Antibody Fv edits against a Strongyloidea biotin-requiring enzyme

This site on a biotin-requiring enzyme from Strongyloidea posed a mixed chemical problem. A binder had to accommodate a largely polar N-terminal segment, rich in basic side chains, alongside a hydrophobic patch of leucines and phenylalanine. Nothing here was made or assayed, and all structures and binding effects are predictions.

Target sequence, possibly a single domain: MQRPKEQKTDRKQHGAPMKGLIRDVKVKPGDQVKYSQTLFTVSAMKMEIGVKSKTAGTVKAVLFPAGTFVEAGDLVVLIDPR

Starting Fv: VH: QVQLQQSGAELVKPGASVKLSCTPSGFSITSRYIQWVKQRPEQGLEWIGRIDTGKGEIKYDPKFQGKATITADTSSNTAYLQLSSLTSEDTAVYYCASGDPSKGLKSYFSYWGQGTTVTVSS VL: DIEMTQSPSSLGVSVGEKVTMSCKSSQNLRIPGSMIYALAWYQQKPGQSPKLLIYWAVLDYSGVPDRFTGTGSGTDFTLTISSVKAEDLAVYYCQQLYKTPPTFGAGTKLELK

The two are predicted to dock like this:
Amino acid sequence: MQRPKEQKTDRKQHGAPMKGLIRDVKVKPGDQVKYSQTLFTVSAMKMEIGVKSKTAGTVKAVLFPAGTFVEAGDLVVLIDPR
Amino acid sequence: QVQLQQSGAELVKPGASVKLSCTPSGFSITSRYIQWVKQRPEQGLEWIGRIDTGKGEIKYDPKFQGKATITADTSSNTAYLQLSSLTSEDTAVYYCASGDPSKGLKSYFSYWGQGTTVTVSS
Amino acid sequence: DIEMTQSPSSLGVSVGEKVTMSCKSSQNLRIPGSMIYALAWYQQKPGQSPKLLIYWAVLDYSGVPDRFTGTGSGTDFTLTISSVKAEDLAVYYCQQLYKTPPTFGAGTKLELK
């Protein structure tokens, strides 16, 4: 079954920047976030990348828990800027 | 621009067969499912089946086995739905639909044809 | 087969009102190992084909106005229109894509008062 993919032109959508493991998810549905706040981290090959929110708003959904293996572009966090 | 062009309305007699067509523009039918949906006013939307020409797979809802035959011709980029032994129950609008792989929607119904009305008259 | 139950069957509203409608599935639609739900919402205006509004229960499809919001989890899903416009008059269908055959709800008809 296919997974949701980040649409990079949509500022609400936040996907994995690379293939790897979701190491930490720093938010949960209902949380308020600010522009540039770190939402989750992905690790691979001794690197760890924090994915930052492209907009202020409320966390609408977290699609995968920490410990999930992801492909580049897999959608992980959705923000409702309203 | 993705569009699904369906064949024109059909007025047919009970017991006959009809073959409906669906021709996409903007993609090859080898790259996406073509799915078929029946709509009657009181019955809503019913999935008939789908064809995956890339894998050579066809799936049907069991309710339409023996009634519906889904085929495709990749050289003309056209999928077909044939309905056999027509009765008044087959009077409906028939849609074809396809997904949008760029959004991870291979099995979804992202694009719909305009529909083909089949009327079975006694 | 997974049965999809929509309520109400019809709903009268005024322009500007907030509208919610329900879709319930007979089985959990969650993809294992995730919080992803295989549910879509469609809008069908009179004389037109259905149009995809919401996919994966929560994502707005391209060109869908922000007033449309999909929420829900497990077996319970909701489509919300935050401020109804006259052009939103339609029948709204939900559909599960978790198992074959992918089945539709019977629809909720949205009408102006």

Numbering runs sequentially along each chain. H: and L: mark the binder's heavy and light chains, and target residues have no prefix. Initially, CDR-H3 lay along Gln2 and Gln7, while CDR-L1 and CDR-L2 covered Pro4, Leu63, Phe64, Leu75 and Leu78. Each round was built on and compared with the baseline, the best design so far.

1. H:Ser110→Ala with L:Met35→Gln left predicted binding about the same. H:110 had no steady target contact in either form. In CDR-L1, glutamine kept methionine's packing on Leu63 and the main-chain hydrogen bond to it, an interaction that needs no particular side chain. Neither edit was kept.

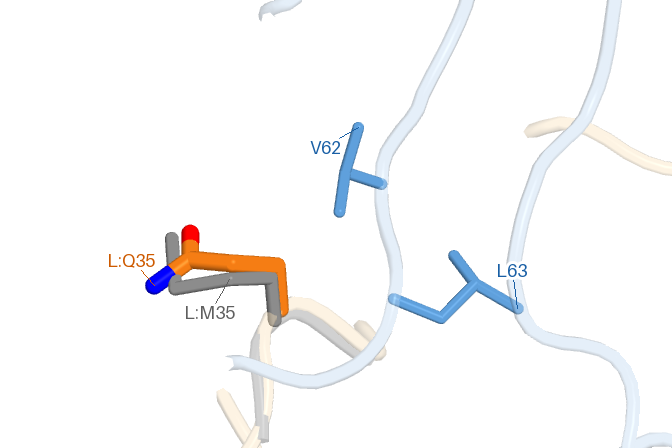
L:Met35→Gln beside Val62 and Leu63, with the old side chain gray, the new one orange and target residues blue. Throughout, dashed lines are the polar contacts of just the one model drawn; the description keeps to bonds found in a majority of the models.

2. H:Ser107→Pro and L:Ile36→Val were computed to be neutral together, and the baseline stood. Proline gave up only a glancing contact with Gln2. Valine, a carbon shorter than isoleucine, still reached Pro4, Leu63 and Phe64, so either branched hydrocarbon seemed to suit this patch.

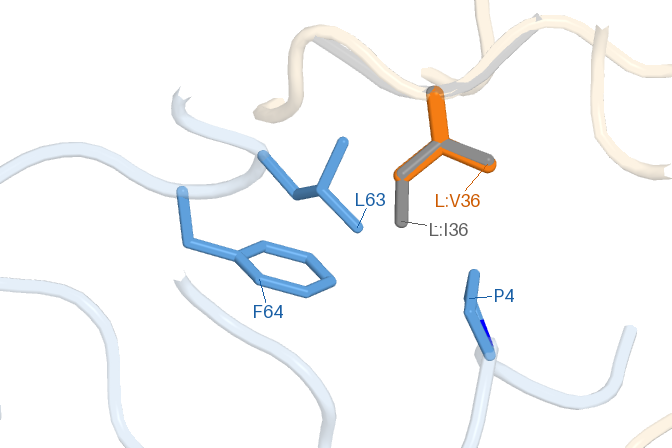
L:Ile36→Val with Pro4, Leu63 and Phe64.

3. The design carrying H:Gly104→Thr and L:Leu59→Val was predicted to bind worse and was dropped. Threonine added packing on Gln2, but valine only grazed Leu75 and Leu78, against which the CDR-L2 leucine had rested. Framework hydrogen bonds from L:Asp66 and L:Thr69 to Arg82 also disappeared. Valine was plausibly too short.

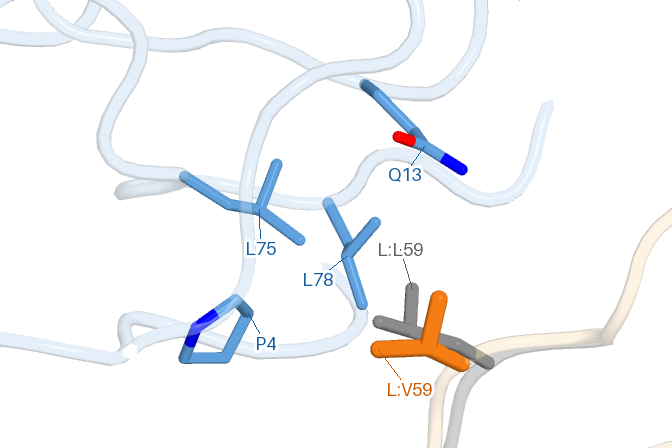
L:Leu59→Val with Pro4, Gln13, Leu75 and Leu78.

4. L:Gly33→Tyr plus L:Ser34→Arg was computed to be strongly unfavorable. Tyrosine merely brushed Pro65 and Thr68. Arginine retained serine's contact with Phe64 but put a positive charge near Arg3, a likely source of repulsion. L:Ile36 lost Phe64, and the Arg82 bonds broke. The pair was discarded.

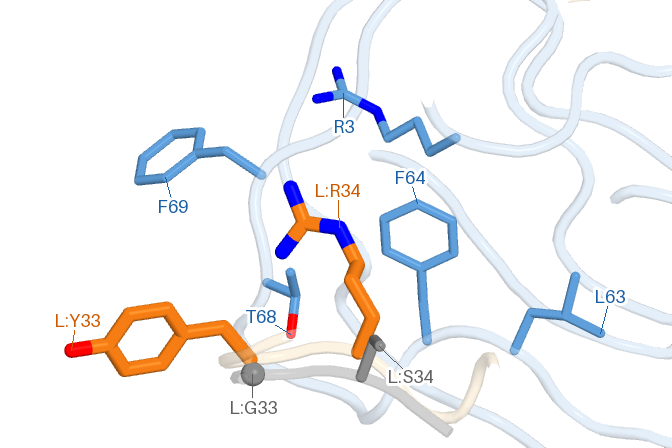
L:Ser34→Arg and L:Gly33→Tyr near Arg3, Leu63, Phe64, Thr68 and Phe69.

5. With L:Ser34→Leu and L:Met35→Trp, predicted binding hardly moved, and the baseline remained. Leucine lay on Phe64 as serine had. Tryptophan preserved the main-chain bond and spread beyond Leu63 onto Val62, Phe64 and Pro65. There was evidently room for bulk, though the wider contact brought no net gain.

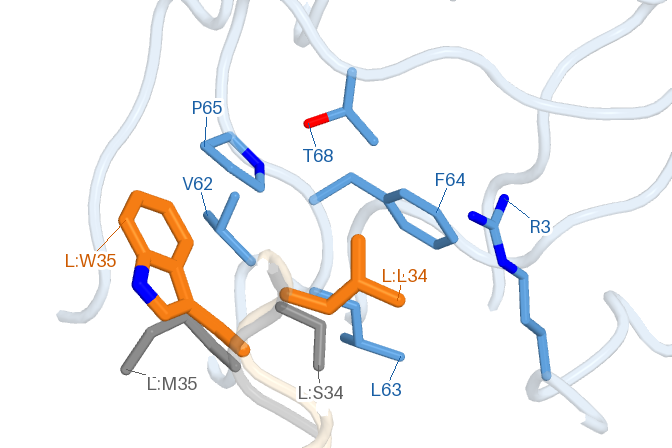
L:Met35→Trp and L:Ser34→Leu with Arg3, Val62, Leu63, Phe64, Pro65 and Thr68.

6. H:Ser102→Lys and H:Lys106→Asp made little computed difference and were not retained. The new lysine only skimmed Lys5 and Gln7. Aspartate lost the old lysine's packing on Gln2 but kept the backbone bond, which thus survived a charge reversal. L:Asp66 lost its bond to Arg82.

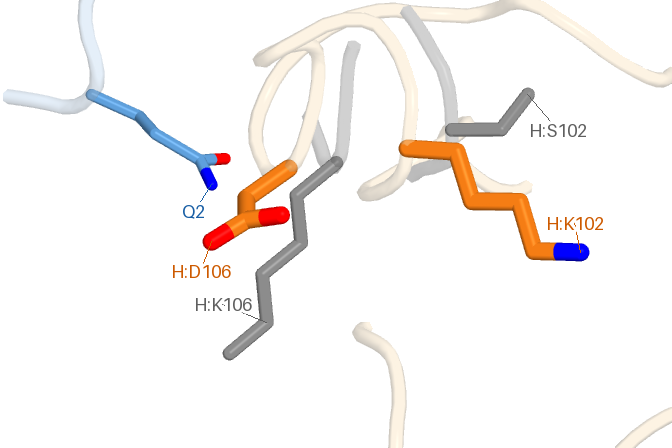
H:Lys106→Asp and H:Ser102→Lys, with Gln2.

7. Combining H:Lys103→Arg with L:Tyr98→Phe gave a design predicted to bind better, which became the baseline. Arginine packed on Gln7 as lysine had, and L:98, in CDR-L3, made no steady target contact with or without its hydroxyl. The contacts did not explain the gain or assign it to either edit.

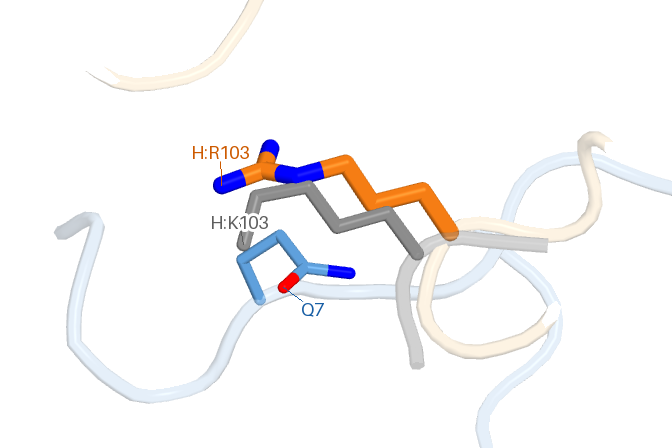
H:Lys103→Arg beside Gln7.

8. L:Ser34→Met with L:Leu59→Phe was computed to be unfavorable and was set aside. Each side chain reached further, methionine adding Met1 and phenylalanine adding Leu63. However, the pose shifted: L:Trp56 gained Met1 and L:Phe68 bonded to Arg82, while H:Arg103 left Gln7 and H:Lys106 left Gln2. The added bulk may have displaced CDR-H3.

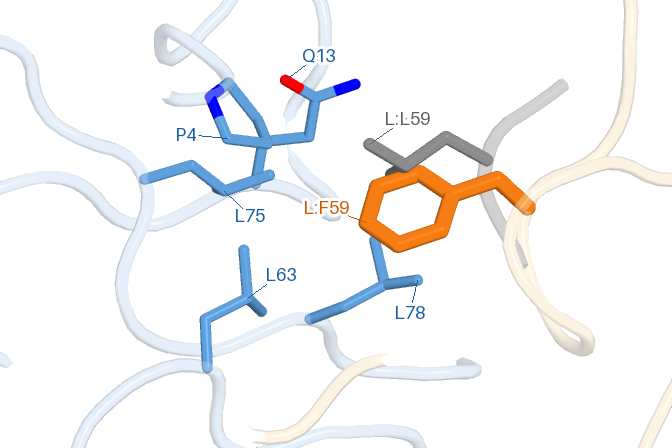
L:Leu59→Phe among Pro4, Gln13, Leu63, Leu75 and Leu78.

9. H:Leu105→Ile and L:Val58→Ile were predicted to improve binding, and both entered the baseline. H:105 lost its backbone bond to Gln2 and made only slight contact. In CDR-L2, isoleucine kept the backbone bond to Lys60 and packed on Leu78, whereas the baseline valine had packed on Lys60. Better hydrophobic filling was a possible cause, although neither edit was tried alone.

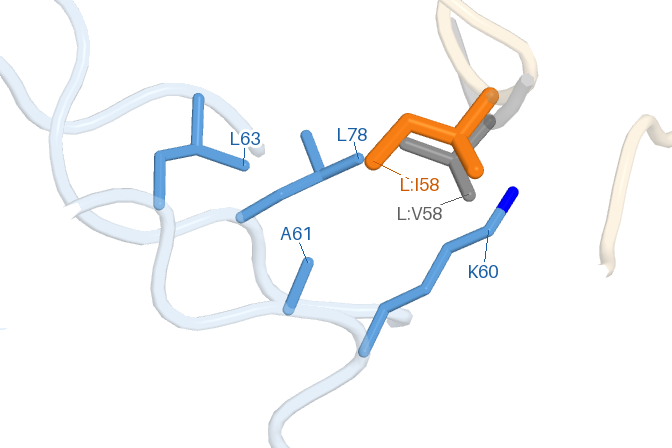
L:Val58→Ile with Lys60, Ala61, Leu63 and Leu78.

10. Much worse binding was predicted for H:Gly104→Arg with L:Ser34→Arg, and neither was kept. Glycine had only brushed the N-terminal segment, whereas H:Arg104 pressed against the like-charged Lys5. L:Arg34 again approached Arg3. L:Ile36 lost Phe64, and H:Ser107 lost a backbone bond it made to Gln2 in this baseline. Repulsion was the natural reading.

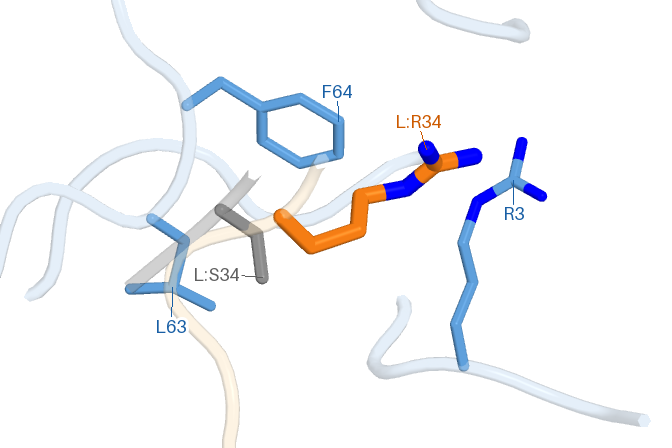
L:Ser34→Arg near Arg3, Leu63 and Phe64.

11. H:Ser107→Asn together with L:Leu59→Ala was computed to be very unfavorable, leaving the baseline in place. Serine had hydrogen-bonded to Gln2, and leucine had packed on Pro4, Leu75 and Leu78. Alanine would be expected to leave a gap there, but the complex could not be modelled reliably enough to read new contacts.

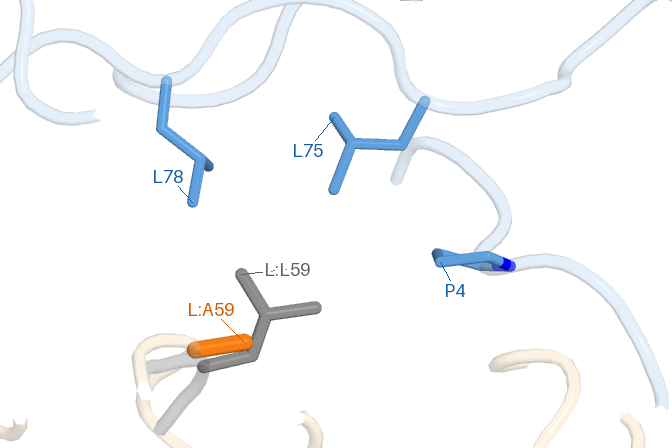
L:Leu59→Ala with Pro4, Leu75 and Leu78.

12. Predicted binding was essentially unchanged by H:Gly104→His and L:Ile31→Glu, so the baseline held. Histidine, usually uncharged, packed on Lys5, and glutamate preserved isoleucine's contact with Met1. Meanwhile H:Ser102 lost a backbone bond to Gln7, and the hold of H:Lys106 and H:Ser107 on Gln2 loosened, perhaps offsetting the new packing.

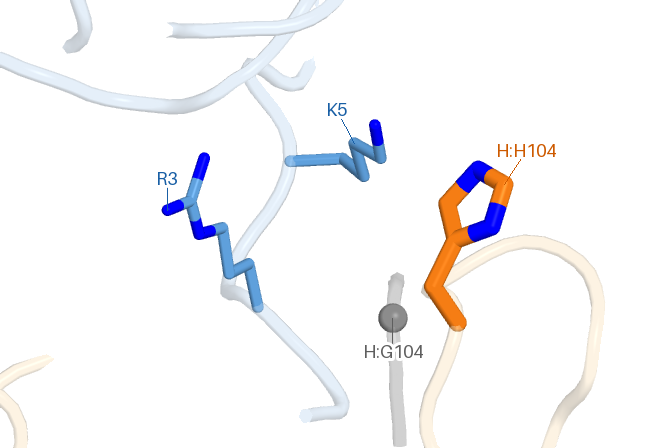
H:Gly104→His beside Arg3 and Lys5.

13. The H:Gly104→Val, H:Ser107→Asp design was predicted to bind worse and was not adopted. Valine packed on Gln2 and Lys5, but aspartate scarcely met Gln2, to which serine had bonded through both backbone and side chain. Trading those bonds for nonpolar contact on a polar segment may have been the cost.

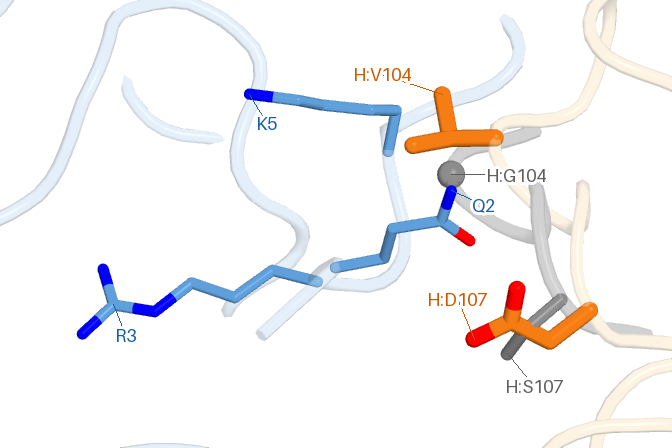
H:Gly104→Val and H:Ser107→Asp with Gln2, Arg3 and Lys5.

14. H:Ser102→Glu with H:Gly104→Asn was computed to be roughly neutral, and the baseline stayed. Glutamate kept the backbone bond to Gln7. Asparagine packed on Gln2 and Lys5 and bonded to the main chain of Arg3, while H:Lys106 lost its packing on Gln2 and H:Ser107 its backbone bond there. The exchange appeared even.

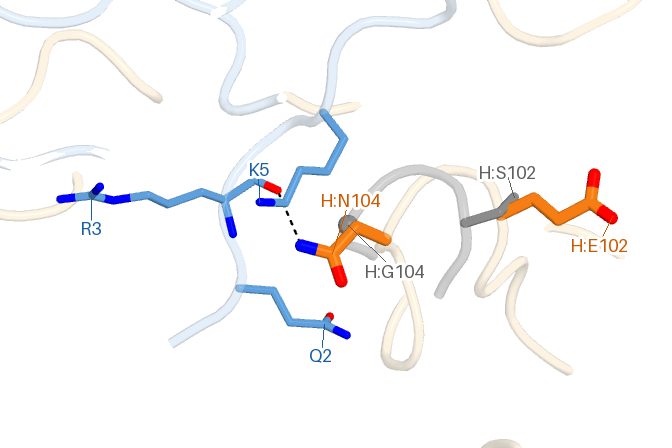
H:Gly104→Asn and H:Ser102→Glu with Gln2, Arg3 and Lys5.

15. For L:Met35→Val plus L:Leu59→Phe, the prediction was far worse binding, and both were dropped. Methionine had lain against Leu63, and leucine against Pro4, Leu75 and Leu78. No dependable arrangement emerged for the edited design. Phenylalanine's earlier showing made it a suspect, but a branched valine could also have disturbed CDR-L1.

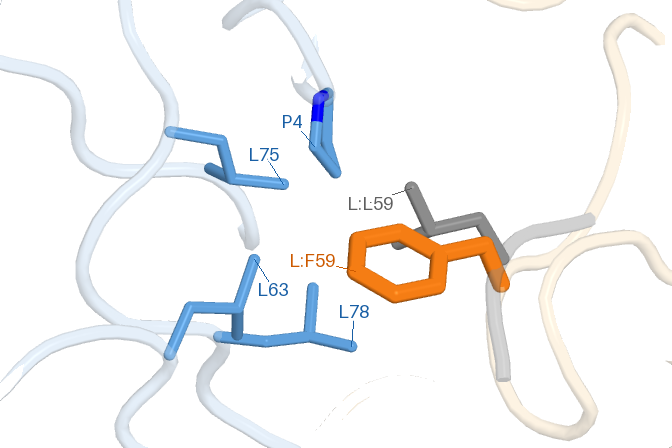
L:Leu59→Phe with Pro4, Leu63, Leu75 and Leu78.

16. H:Gly104→Asp and L:Ala38→Val were computed to be favorable and formed the new baseline. Aspartate packed on Lys5 and bonded through its backbone to Gln2. Its negative charge plausibly suited this basic segment, although L:38, without steady target contact before or after, might have helped indirectly. L:Asp66 and L:Thr69 regained their Arg82 bonds, while H:Ser102 lost its bond to Gln7 and H:Lys106 and H:Ser107 loosened on Gln2.

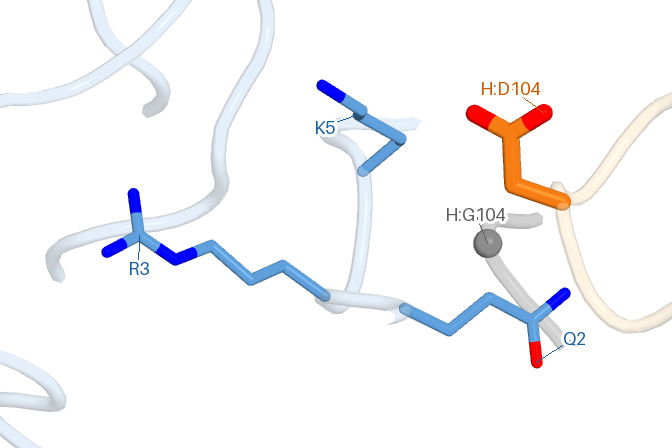
H:Gly104→Asp beside Gln2, Arg3 and Lys5.

17. Pairing L:Trp56→Met with L:Leu59→Phe was predicted to weaken binding greatly, and the baseline was retained. Tryptophan's broad ring had spanned Gln2, Arg3 and Pro4, but methionine reached only Pro4. Phenylalanine traded Leu78 for Leu63. L:Ile58 lost its packing on Lys60 and Leu78, and H:Asp104 its Gln2 bond, suggesting that CDR-L2 no longer seated properly.

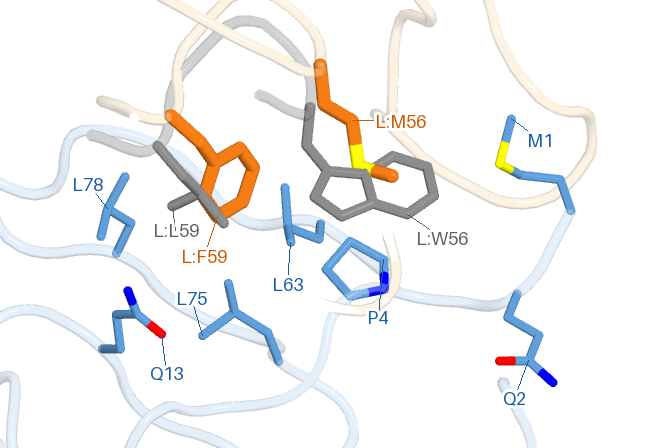
L:Leu59→Phe and L:Trp56→Met with Met1, Gln2, Pro4, Gln13, Leu63, Leu75 and Leu78.

18. H:Lys106→Ala with L:Met35→Glu was computed to be unfavorable and was not carried forward. Alanine grazed Gln2 as lysine had, and glutamate kept both the packing and the bond at Leu63. The losses lay elsewhere, in the bonds from H:Asp104 to Gln2 and L:Asp66 to Arg82, and the local contacts did not reveal why.

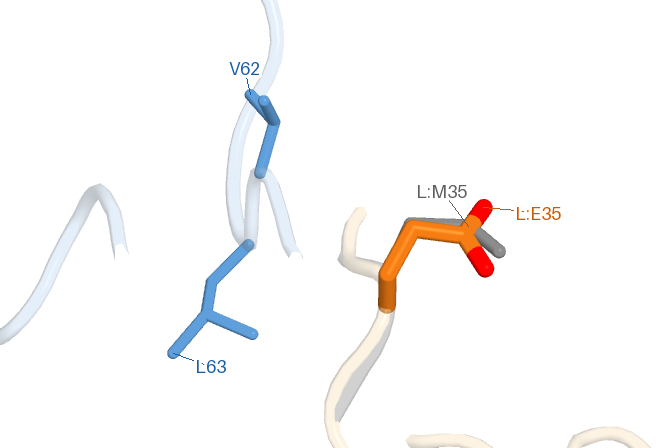
L:Met35→Glu beside Val62 and Leu63.

The best design came from round 16 and carried H:Lys103→Arg, H:Gly104→Asp, H:Leu105→Ile, L:Ala38→Val, L:Val58→Ile and L:Tyr98→Phe. It was predicted to bind far better than the start, with a confidently modelled interface.

Final Fv: VH: QVQLQQSGAELVKPGASVKLSCTPSGFSITSRYIQWVKQRPEQGLEWIGRIDTGKGEIKYDPKFQGKATITADTSSNTAYLQLSSLTSEDTAVYYCASGDPSRDIKSYFSYWGQGTTVTVSS VL: DIEMTQSPSSLGVSVGEKVTMSCKSSQNLRIPGSMIYVLAWYQQKPGQSPKLLIYWAILDYSGVPDRFTGTGSGTDFTLTISSVKAEDLAVYYCQQLFKTPPTFGAGTKLELK

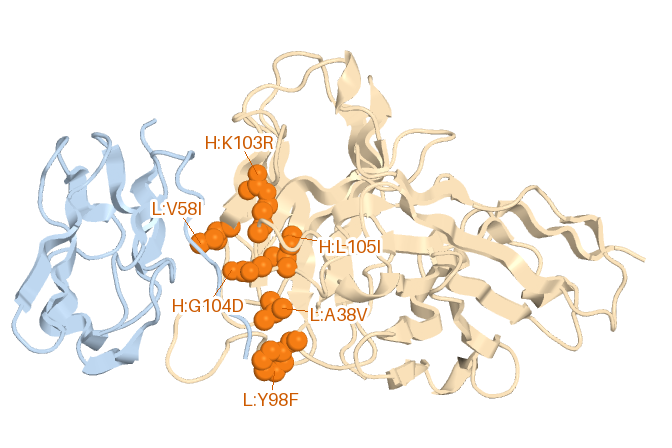
The final complex, with the target pale blue, the binder pale orange and side chains that differ from the start as orange spheres.

Because edits came in pairs, individual preferences remained inferences. On the hydrophobic patch, the predictions favored a close fit in CDR-L2: leucine at L:59 against Leu75 and Leu78, isoleucine at L:58 beside Lys60 and Leu78, and tryptophan at L:56 across Gln2 to Pro4. Every design with a smaller or larger residue at L:59 was predicted to bind worse. CDR-L1 was more permissive, accepting isoleucine or valine at L:36 and methionine, glutamine or tryptophan at L:35, with the main-chain bond to Leu63 intact. The best model also kept the framework bonds to Lys60 and Arg82.

Along the N-terminal segment, the predictions favored arginine at H:103 against Gln7 and aspartate at H:104, beside Lys5 and bonded to Gln2. They argued against arginine at L:34 or H:104, where it met the target's own positive charges, and against extra bulk that moved the pose.